# A minibinder at the tryptophan face of an archaeal glutaredoxin

A tryptophan lay within the Cys-Gly-Trp-Cys motif of the target, a glutaredoxin family protein from a Candidatus Bathyarchaeota archaeon. A 91-residue minibinder was modelled against this face. All structures and outcomes here were computed predictions, and none was measured.

Target: METVIVDGTNTKNKVFLYTLSTCGWCKKLRELLSENSVRYEYMELDKATREDQLEAVEELKARKLPVAFPITVINDETVIQGFKKDELVGALGL

Starting binder: MITVDVMNVEDDEDYTDVNFIVYRDGEIVAFAPYIRFPKDVSAEKISERKIRDYINYLRKNYGVEFSEEEMREILAQVFSGSKEVRKINSQ

Modelled complex:
Amino acid sequence: METVIVDGTNTKNKVFLYTLSTCGWCKKLRELLSENSVRYEYMELDKATREDQLEAVEELKARKLPVAFPITVINDETVIQGFKKDELVGALGL
Amino acid sequence: MITVDVMNVEDDEDYTDVNFIVYRDGEIVAFAPYIRFPKDVSAEKISERKIRDYINYLRKNYGVEFSEEEMREILAQVFSGSKEVRKINSQ
């Protein structure tokens, strides 16, 4: 499955989301990013290939994180699990 | 050898909605099925009719067959895992 890029004028960080298409928390996260004009890319794992699904599950298990969404990856480095508004605002400088 | 990872939990006034992964012998056999059940109900109190509906849903959409006993085990793990997953978004 392809990822989706949502454009925005705030390109300070590289932002990637792992999401589920039916996930309300994922929608709230995307709303927060869009309200702050953040450019980001996201994947809907429930619509992704089996290979992408397995890779995501294995990565979360390797990090000893629950297999739960959304997941925000910032600058290929920082991982924030869940819709944690204050932590996201802080990490992204919003 | 059935295990479950809970991926997402959303509560409203009357229902809890959950996405989860079902594994059989370590292999994913259903990725992100979506189920809804009455809020604050235990797995053992879900009706046999509803259990059969879930079994049929998984068979039809994911090609996987579960007995009623196995389906109740899946739901027990969903309920247990939901407690932890609720915490990731409410902070």

Each step changed the parent, the best binder up to that point.

## The first strand and the target's loops

Step 1, M7A, outperformed the starting design in silico. In the binder's first strand, Met7 had rested against target Leu20 and Phe69. Alanine gave up Leu20 but kept both the packing and the backbone hydrogen bond with Phe69, while binder Ala32 took up contact with Leu20. The smaller side chain may have let the surfaces settle together. This design became the parent.

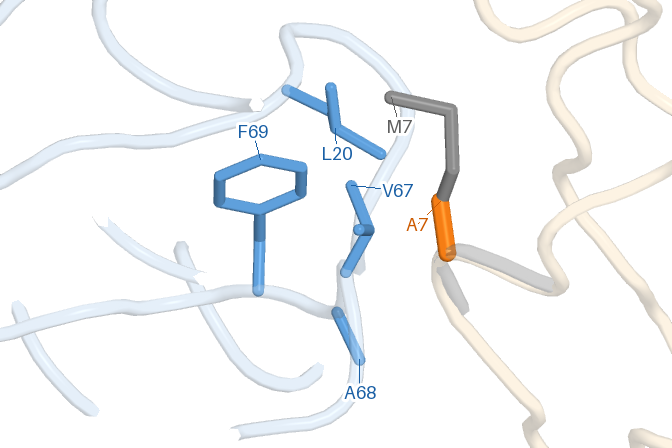
M7A beside target Leu20, Val67 and Phe69, with the old side chain gray, the new one orange and target residues blue. These views use one predicted model apiece and draw its polar contacts as dashes; only those that persist from model to model count as bonds in the text.

In step 2, D5E was predicted to be very harmful. Binder Asp5 had formed a salt bridge with target Lys61 and leaned on Val67. Glutamate lost the bridge and only grazed Val67. Since the charge was unchanged, the extra methylene probably misplaced the carboxylate.

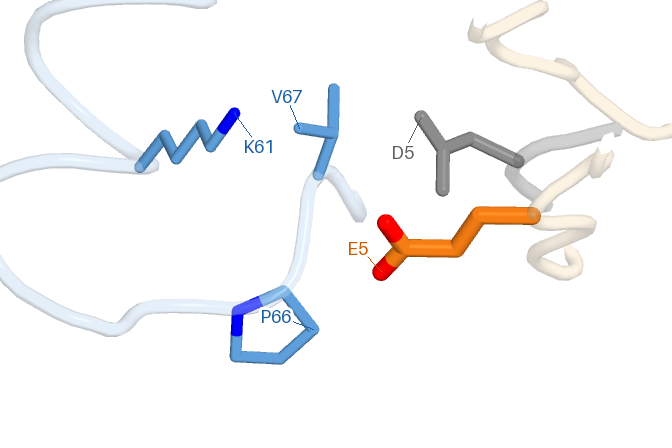
D5E with target Lys61, Pro66 and Val67.

Step 3 combined N8K and A32L and badly underperformed the parent in silico. Binder Asn8 had touched target Cys23, and Ala32, in the third strand, had touched Leu20. With both enlarged, no reliable binding pose emerged. Crowding was plausible, though neither change could be singled out.

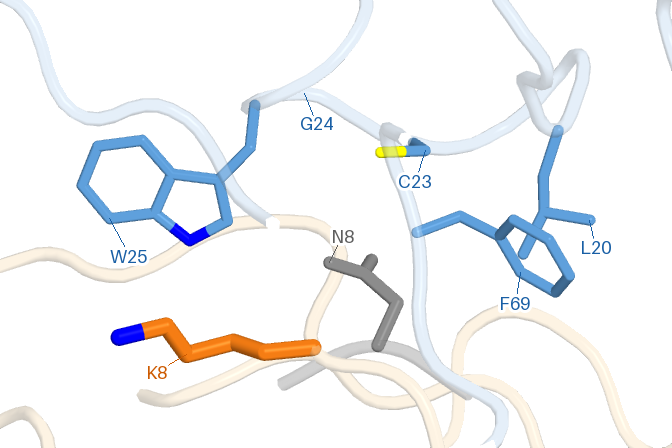
N8K laid onto the parent's pose, near target Leu20, Cys23 and Trp25.

Y34Q, in step 4, was expected to hurt considerably. Binder Tyr34, in the third strand, had no consistent target contact, and glutamine merely brushed target Thr22. Yet the pose shifted, and binder Val9 lost its backbone hydrogen bond to target Trp25. The contacts at position 34 did not explain this.

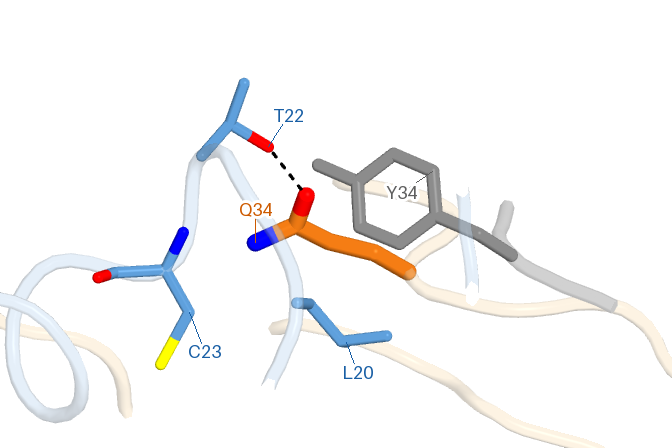
Y34Q near target Leu20, Thr22 and Cys23, with the old binder laid onto the new pose.

## The second helix and the strands beside it

Step 5 made I88A, which was predicted to be highly damaging. From the binder's second helix, Ile88 had reached target Ala68, Gln81 and Gly82. Alanine made no lasting contact, and nearby binder Val85 and Asn89 lost their links to target Ala68 and Phe83. A large aliphatic side chain apparently helped seat this end of the binder.

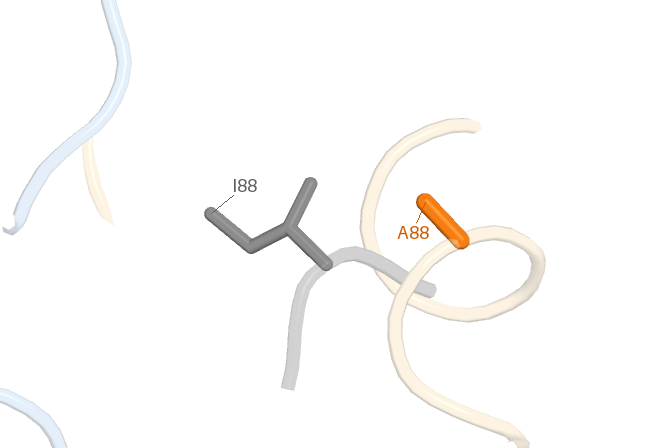
I88A with the old binder laid onto the new pose, and no target residue near enough to draw.

Step 6 paired A7P with I28F and fell far short of the parent in silico. Proline kept the backbone hydrogen bond with target Phe69 and added Leu20 and Val67. At position 28, in the binder's third strand, phenylalanine kept the hydrogen bond to target Arg50 and the contact with Leu54, but traded packing on Arg50 for Gln53 and Val57. Binder Val9 meanwhile lost its bond to target Trp25. The new contacts may have come at the expense of overall fit.

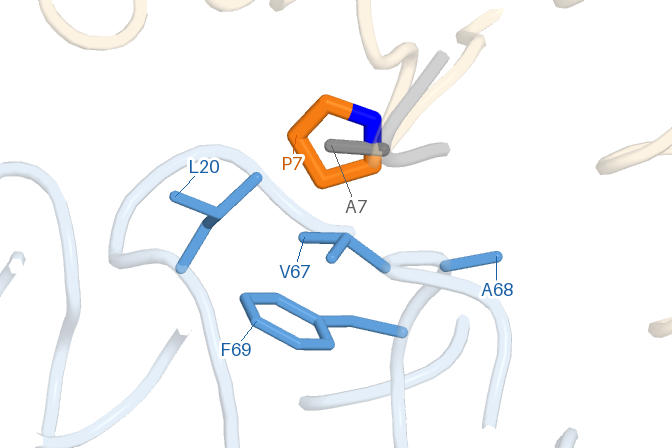
A7P among target Leu20, Val67, Ala68 and Phe69.

In step 7, N8V was predicted to be severely harmful. Where binder Asn8 had lain against target Cys23, valine left the complex without a dependable pose. Together with the earlier lysine variant, this suggested a need for asparagine's particular shape or polarity.

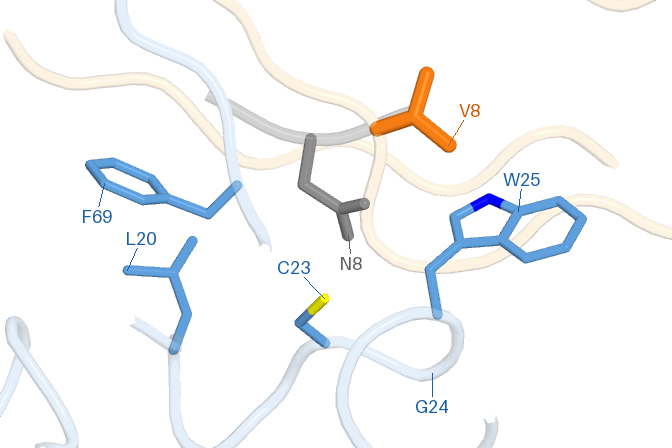
N8V laid onto the parent's pose, near target Cys23, Trp25 and Phe69.

## The patch around target Leu45 and Gln53

Step 8, F31S with Q91Y, greatly underperformed in silico. Binder Phe31, in the third strand, had covered target Leu45, Asp46 and Gln53, whereas terminal Gln91 had only skimmed Trp25, Lys85 and Asp86. The variant could not be placed with confidence. Loss of the ring seemed the likelier cause, but it was not tested alone.

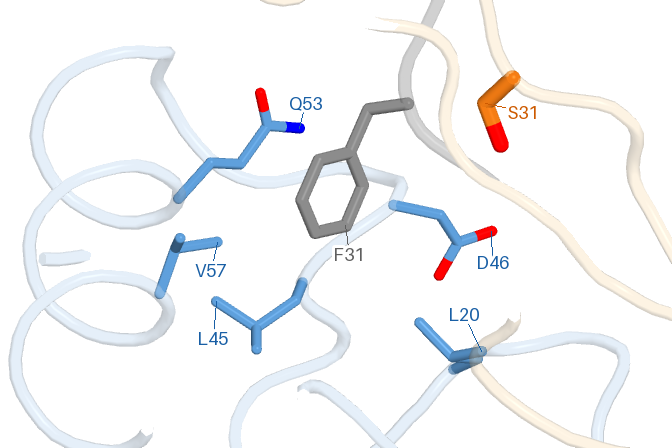
F31S laid onto the parent's pose, facing target Leu45, Asp46 and Gln53.

F31L and Q91G, in step 9, were together expected to hurt a great deal. Binder Leu31 met the same target residues as phenylalanine had, and Gly91 remained marginal, near target Phe83, Lys85 and Asp86. These contacts hardly explained the drop. Leucine perhaps covered the patch less fully than a flat ring, or glycine loosened the tail.

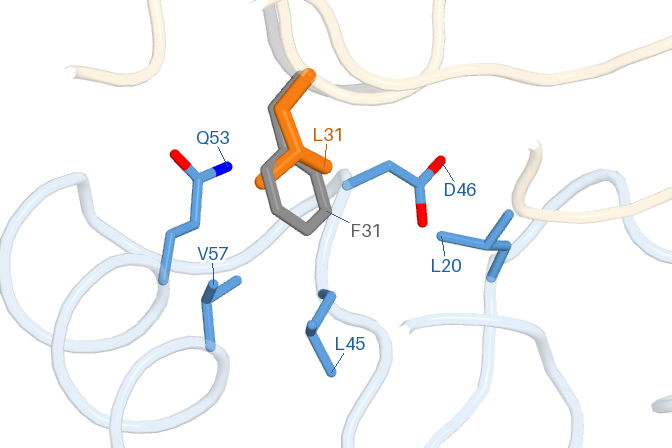
F31L against target Leu45, Asp46 and Gln53.

Step 10 joined E10R to F31I and was predicted to be strongly damaging. In the binder's first strand, Glu10 had hydrogen-bonded to the backbone of target Gly24 and touched Trp25. Arginine held neither, and may have been repelled by nearby target Lys28. Binder Ile31 kept target Leu45 and Gln53 but missed Asp46. Either change could have been responsible.

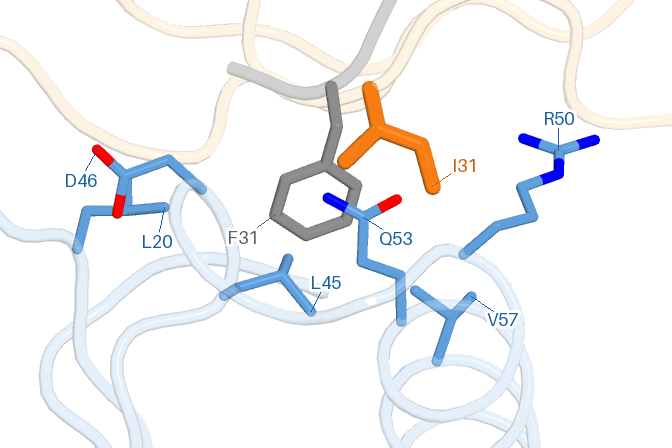
F31I with target Leu45, Asp46 and Gln53.

With E10T and F31K, step 11 also underperformed by a wide margin in silico. Binder Thr10 touched only target Gly24, without the hydrogen bond. Binder Lys31 left target Leu45 and Asp46, bonding to the Ala48 backbone and lying along Arg50 and Gln53. A charged chain seemed a poor cover for Leu45, though the paired change clouded that inference. Step 1 remained the parent.

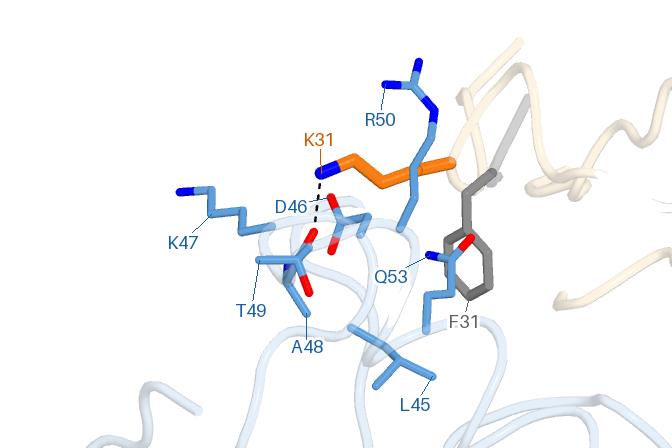
F31K near target Leu45, Ala48, Arg50 and Gln53.

## The tryptophan helix and its surroundings

Step 12, E10M with I88L, was predicted to be advantageous. Binder Met10 gave up the hydrogen bond but stretched along target Gly24, Trp25 and Lys28, a surface whose ring and lysine methylenes could suit a nonpolar chain. Binder Leu88 kept target Gln81 and exchanged Ala68 and Gly82 for Pro66. Binder Tyr34 also came to rest on target Thr22. The credit could not be divided, and both changes were carried forward in the new parent.

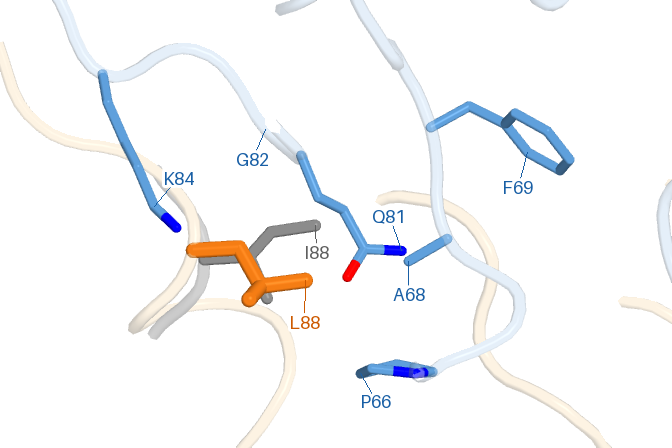
I88L among target Pro66, Ala68, Gln81 and Gly82.

In step 13, M10Y was predicted to be harmless, with no real gain. Tyrosine lay on target Gly24, Trp25 and Lys28 just as methionine had, suggesting that this surface accepted either a chain or a ring. The parent kept methionine.

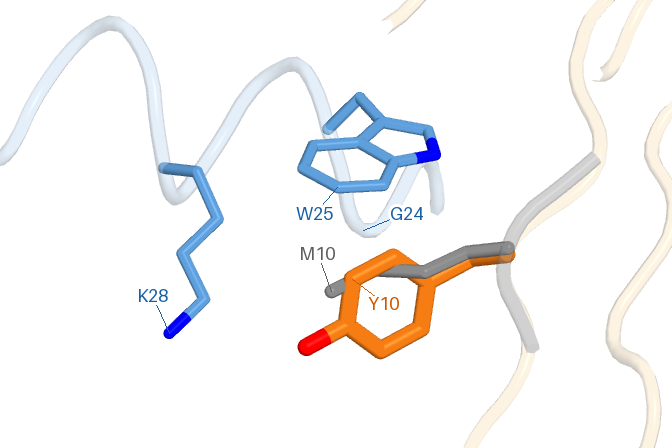
M10Y along target Gly24, Trp25 and Lys28.

## The edges of the interface

I28V and Y34K made up step 14 and were expected to hurt substantially. Binder Ile28 had hydrogen-bonded to target Arg50 and nestled against Leu54. Valine lost the bond and scarcely reached Leu54, while binder Lys34 kept only a faint contact with target Thr22. Valine may have been too short, but its effect was not isolated.

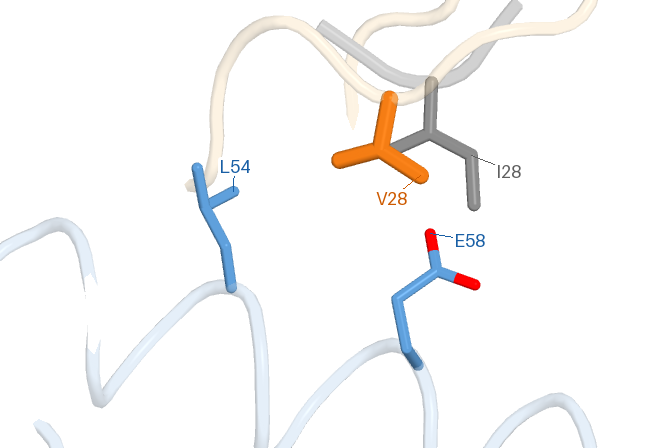
I28V near target Leu54 and Glu58, with the old binder laid onto the new pose.

Step 15, D5H with Q91N, underperformed the parent in silico. Binder His5 lost the salt bridge to target Lys61 and the contact with Val67, whereas Asn91 touched target Trp25 as Gln91 did in this parent. As with D5E, the missing bridge was the likelier explanation.

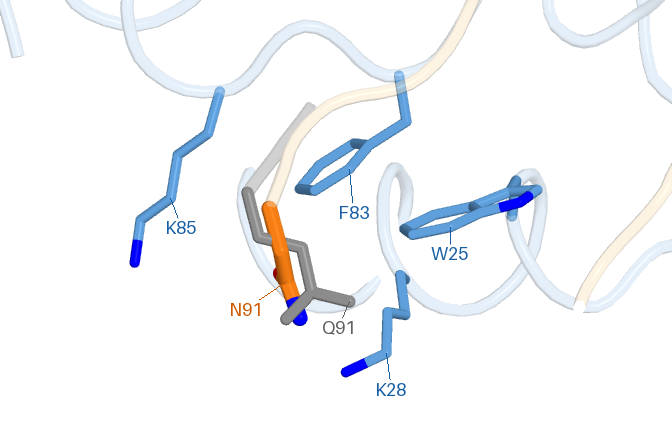
Q91N beside target Trp25, Lys28, Phe83 and Lys85.

N8L, in step 16, was predicted to be very damaging. Replacing binder Asn8 beside target Cys23 again left no credible pose. Leucine is close to asparagine in size, so bulk alone seemed an insufficient explanation. The polar amide may have mattered.

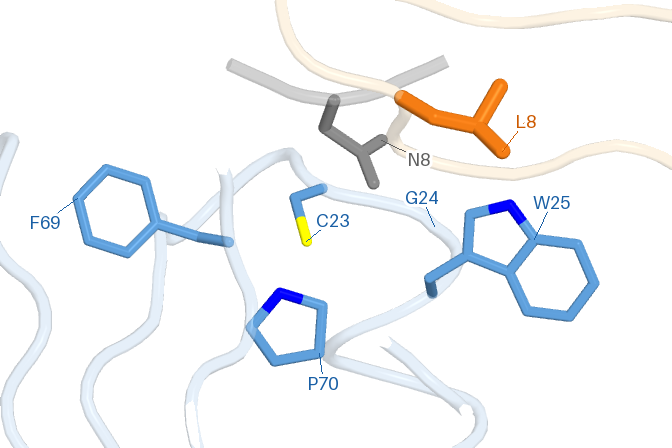
N8L laid onto the parent's pose, near target Cys23, Trp25 and Phe69.

Step 17 brought I28L and Y34Q, and the pair was predicted to be tolerated, about level with the parent. Binder Leu28 preserved the bond to target Arg50 and the packing on Leu54. Binder Gln34 replaced tyrosine's packing on target Thr22 with a hydrogen bond to its backbone. Y34Q had fared badly in step 4, so its effect apparently depended on the surrounding sequence. Neither change was kept.

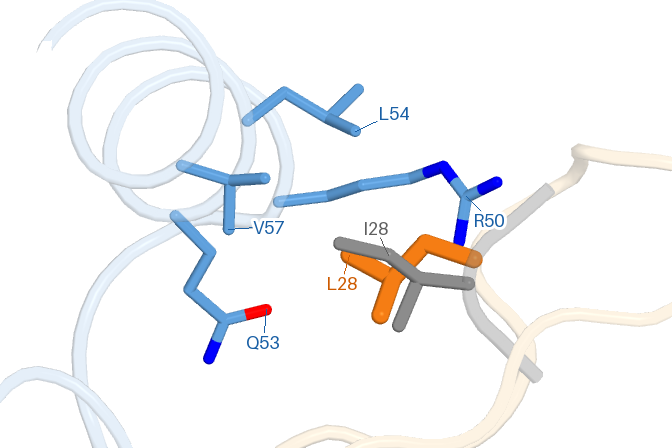
I28L with target Arg50, Gln53, Leu54 and Val57.

## The whole interface

The best design was that of step 12, carrying M7A, E10M and I88L. It far outperformed the start in silico, with a confidently predicted interface.

Final binder: MITVDVANVMDDEDYTDVNFIVYRDGEIVAFAPYIRFPKDVSAEKISERKIRDYINYLRKNYGVEFSEEEMREILAQVFSGSKEVRKLNSQ

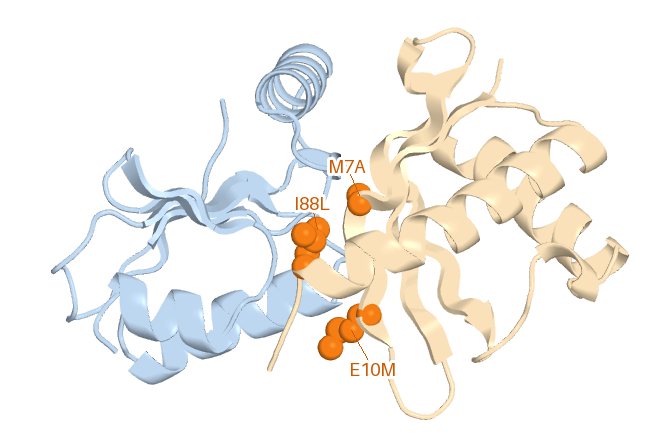
The final complex, with the target pale blue, the binder pale orange and the changed side chains as orange spheres.

The predictions favored a first strand with Asp5 paired to target Lys61, a small Ala7 against target Phe69, and Asn8 beside target Cys23. At binder position 10, methionine or tyrosine suited the surface around target Trp25. In the third strand, they favored isoleucine or leucine at 28 against target Leu54, and Phe31 over target Leu45, Asp46 and Gln53, although Phe31 was only ever replaced alongside another change. Binder position 88 called for a large aliphatic side chain near target Gln81.

The clearest things to avoid were lengthening the binder's Asp5, making its position 8 hydrophobic and trimming its position 88 to alanine. Replacing binder Tyr34 was risky and depended on context.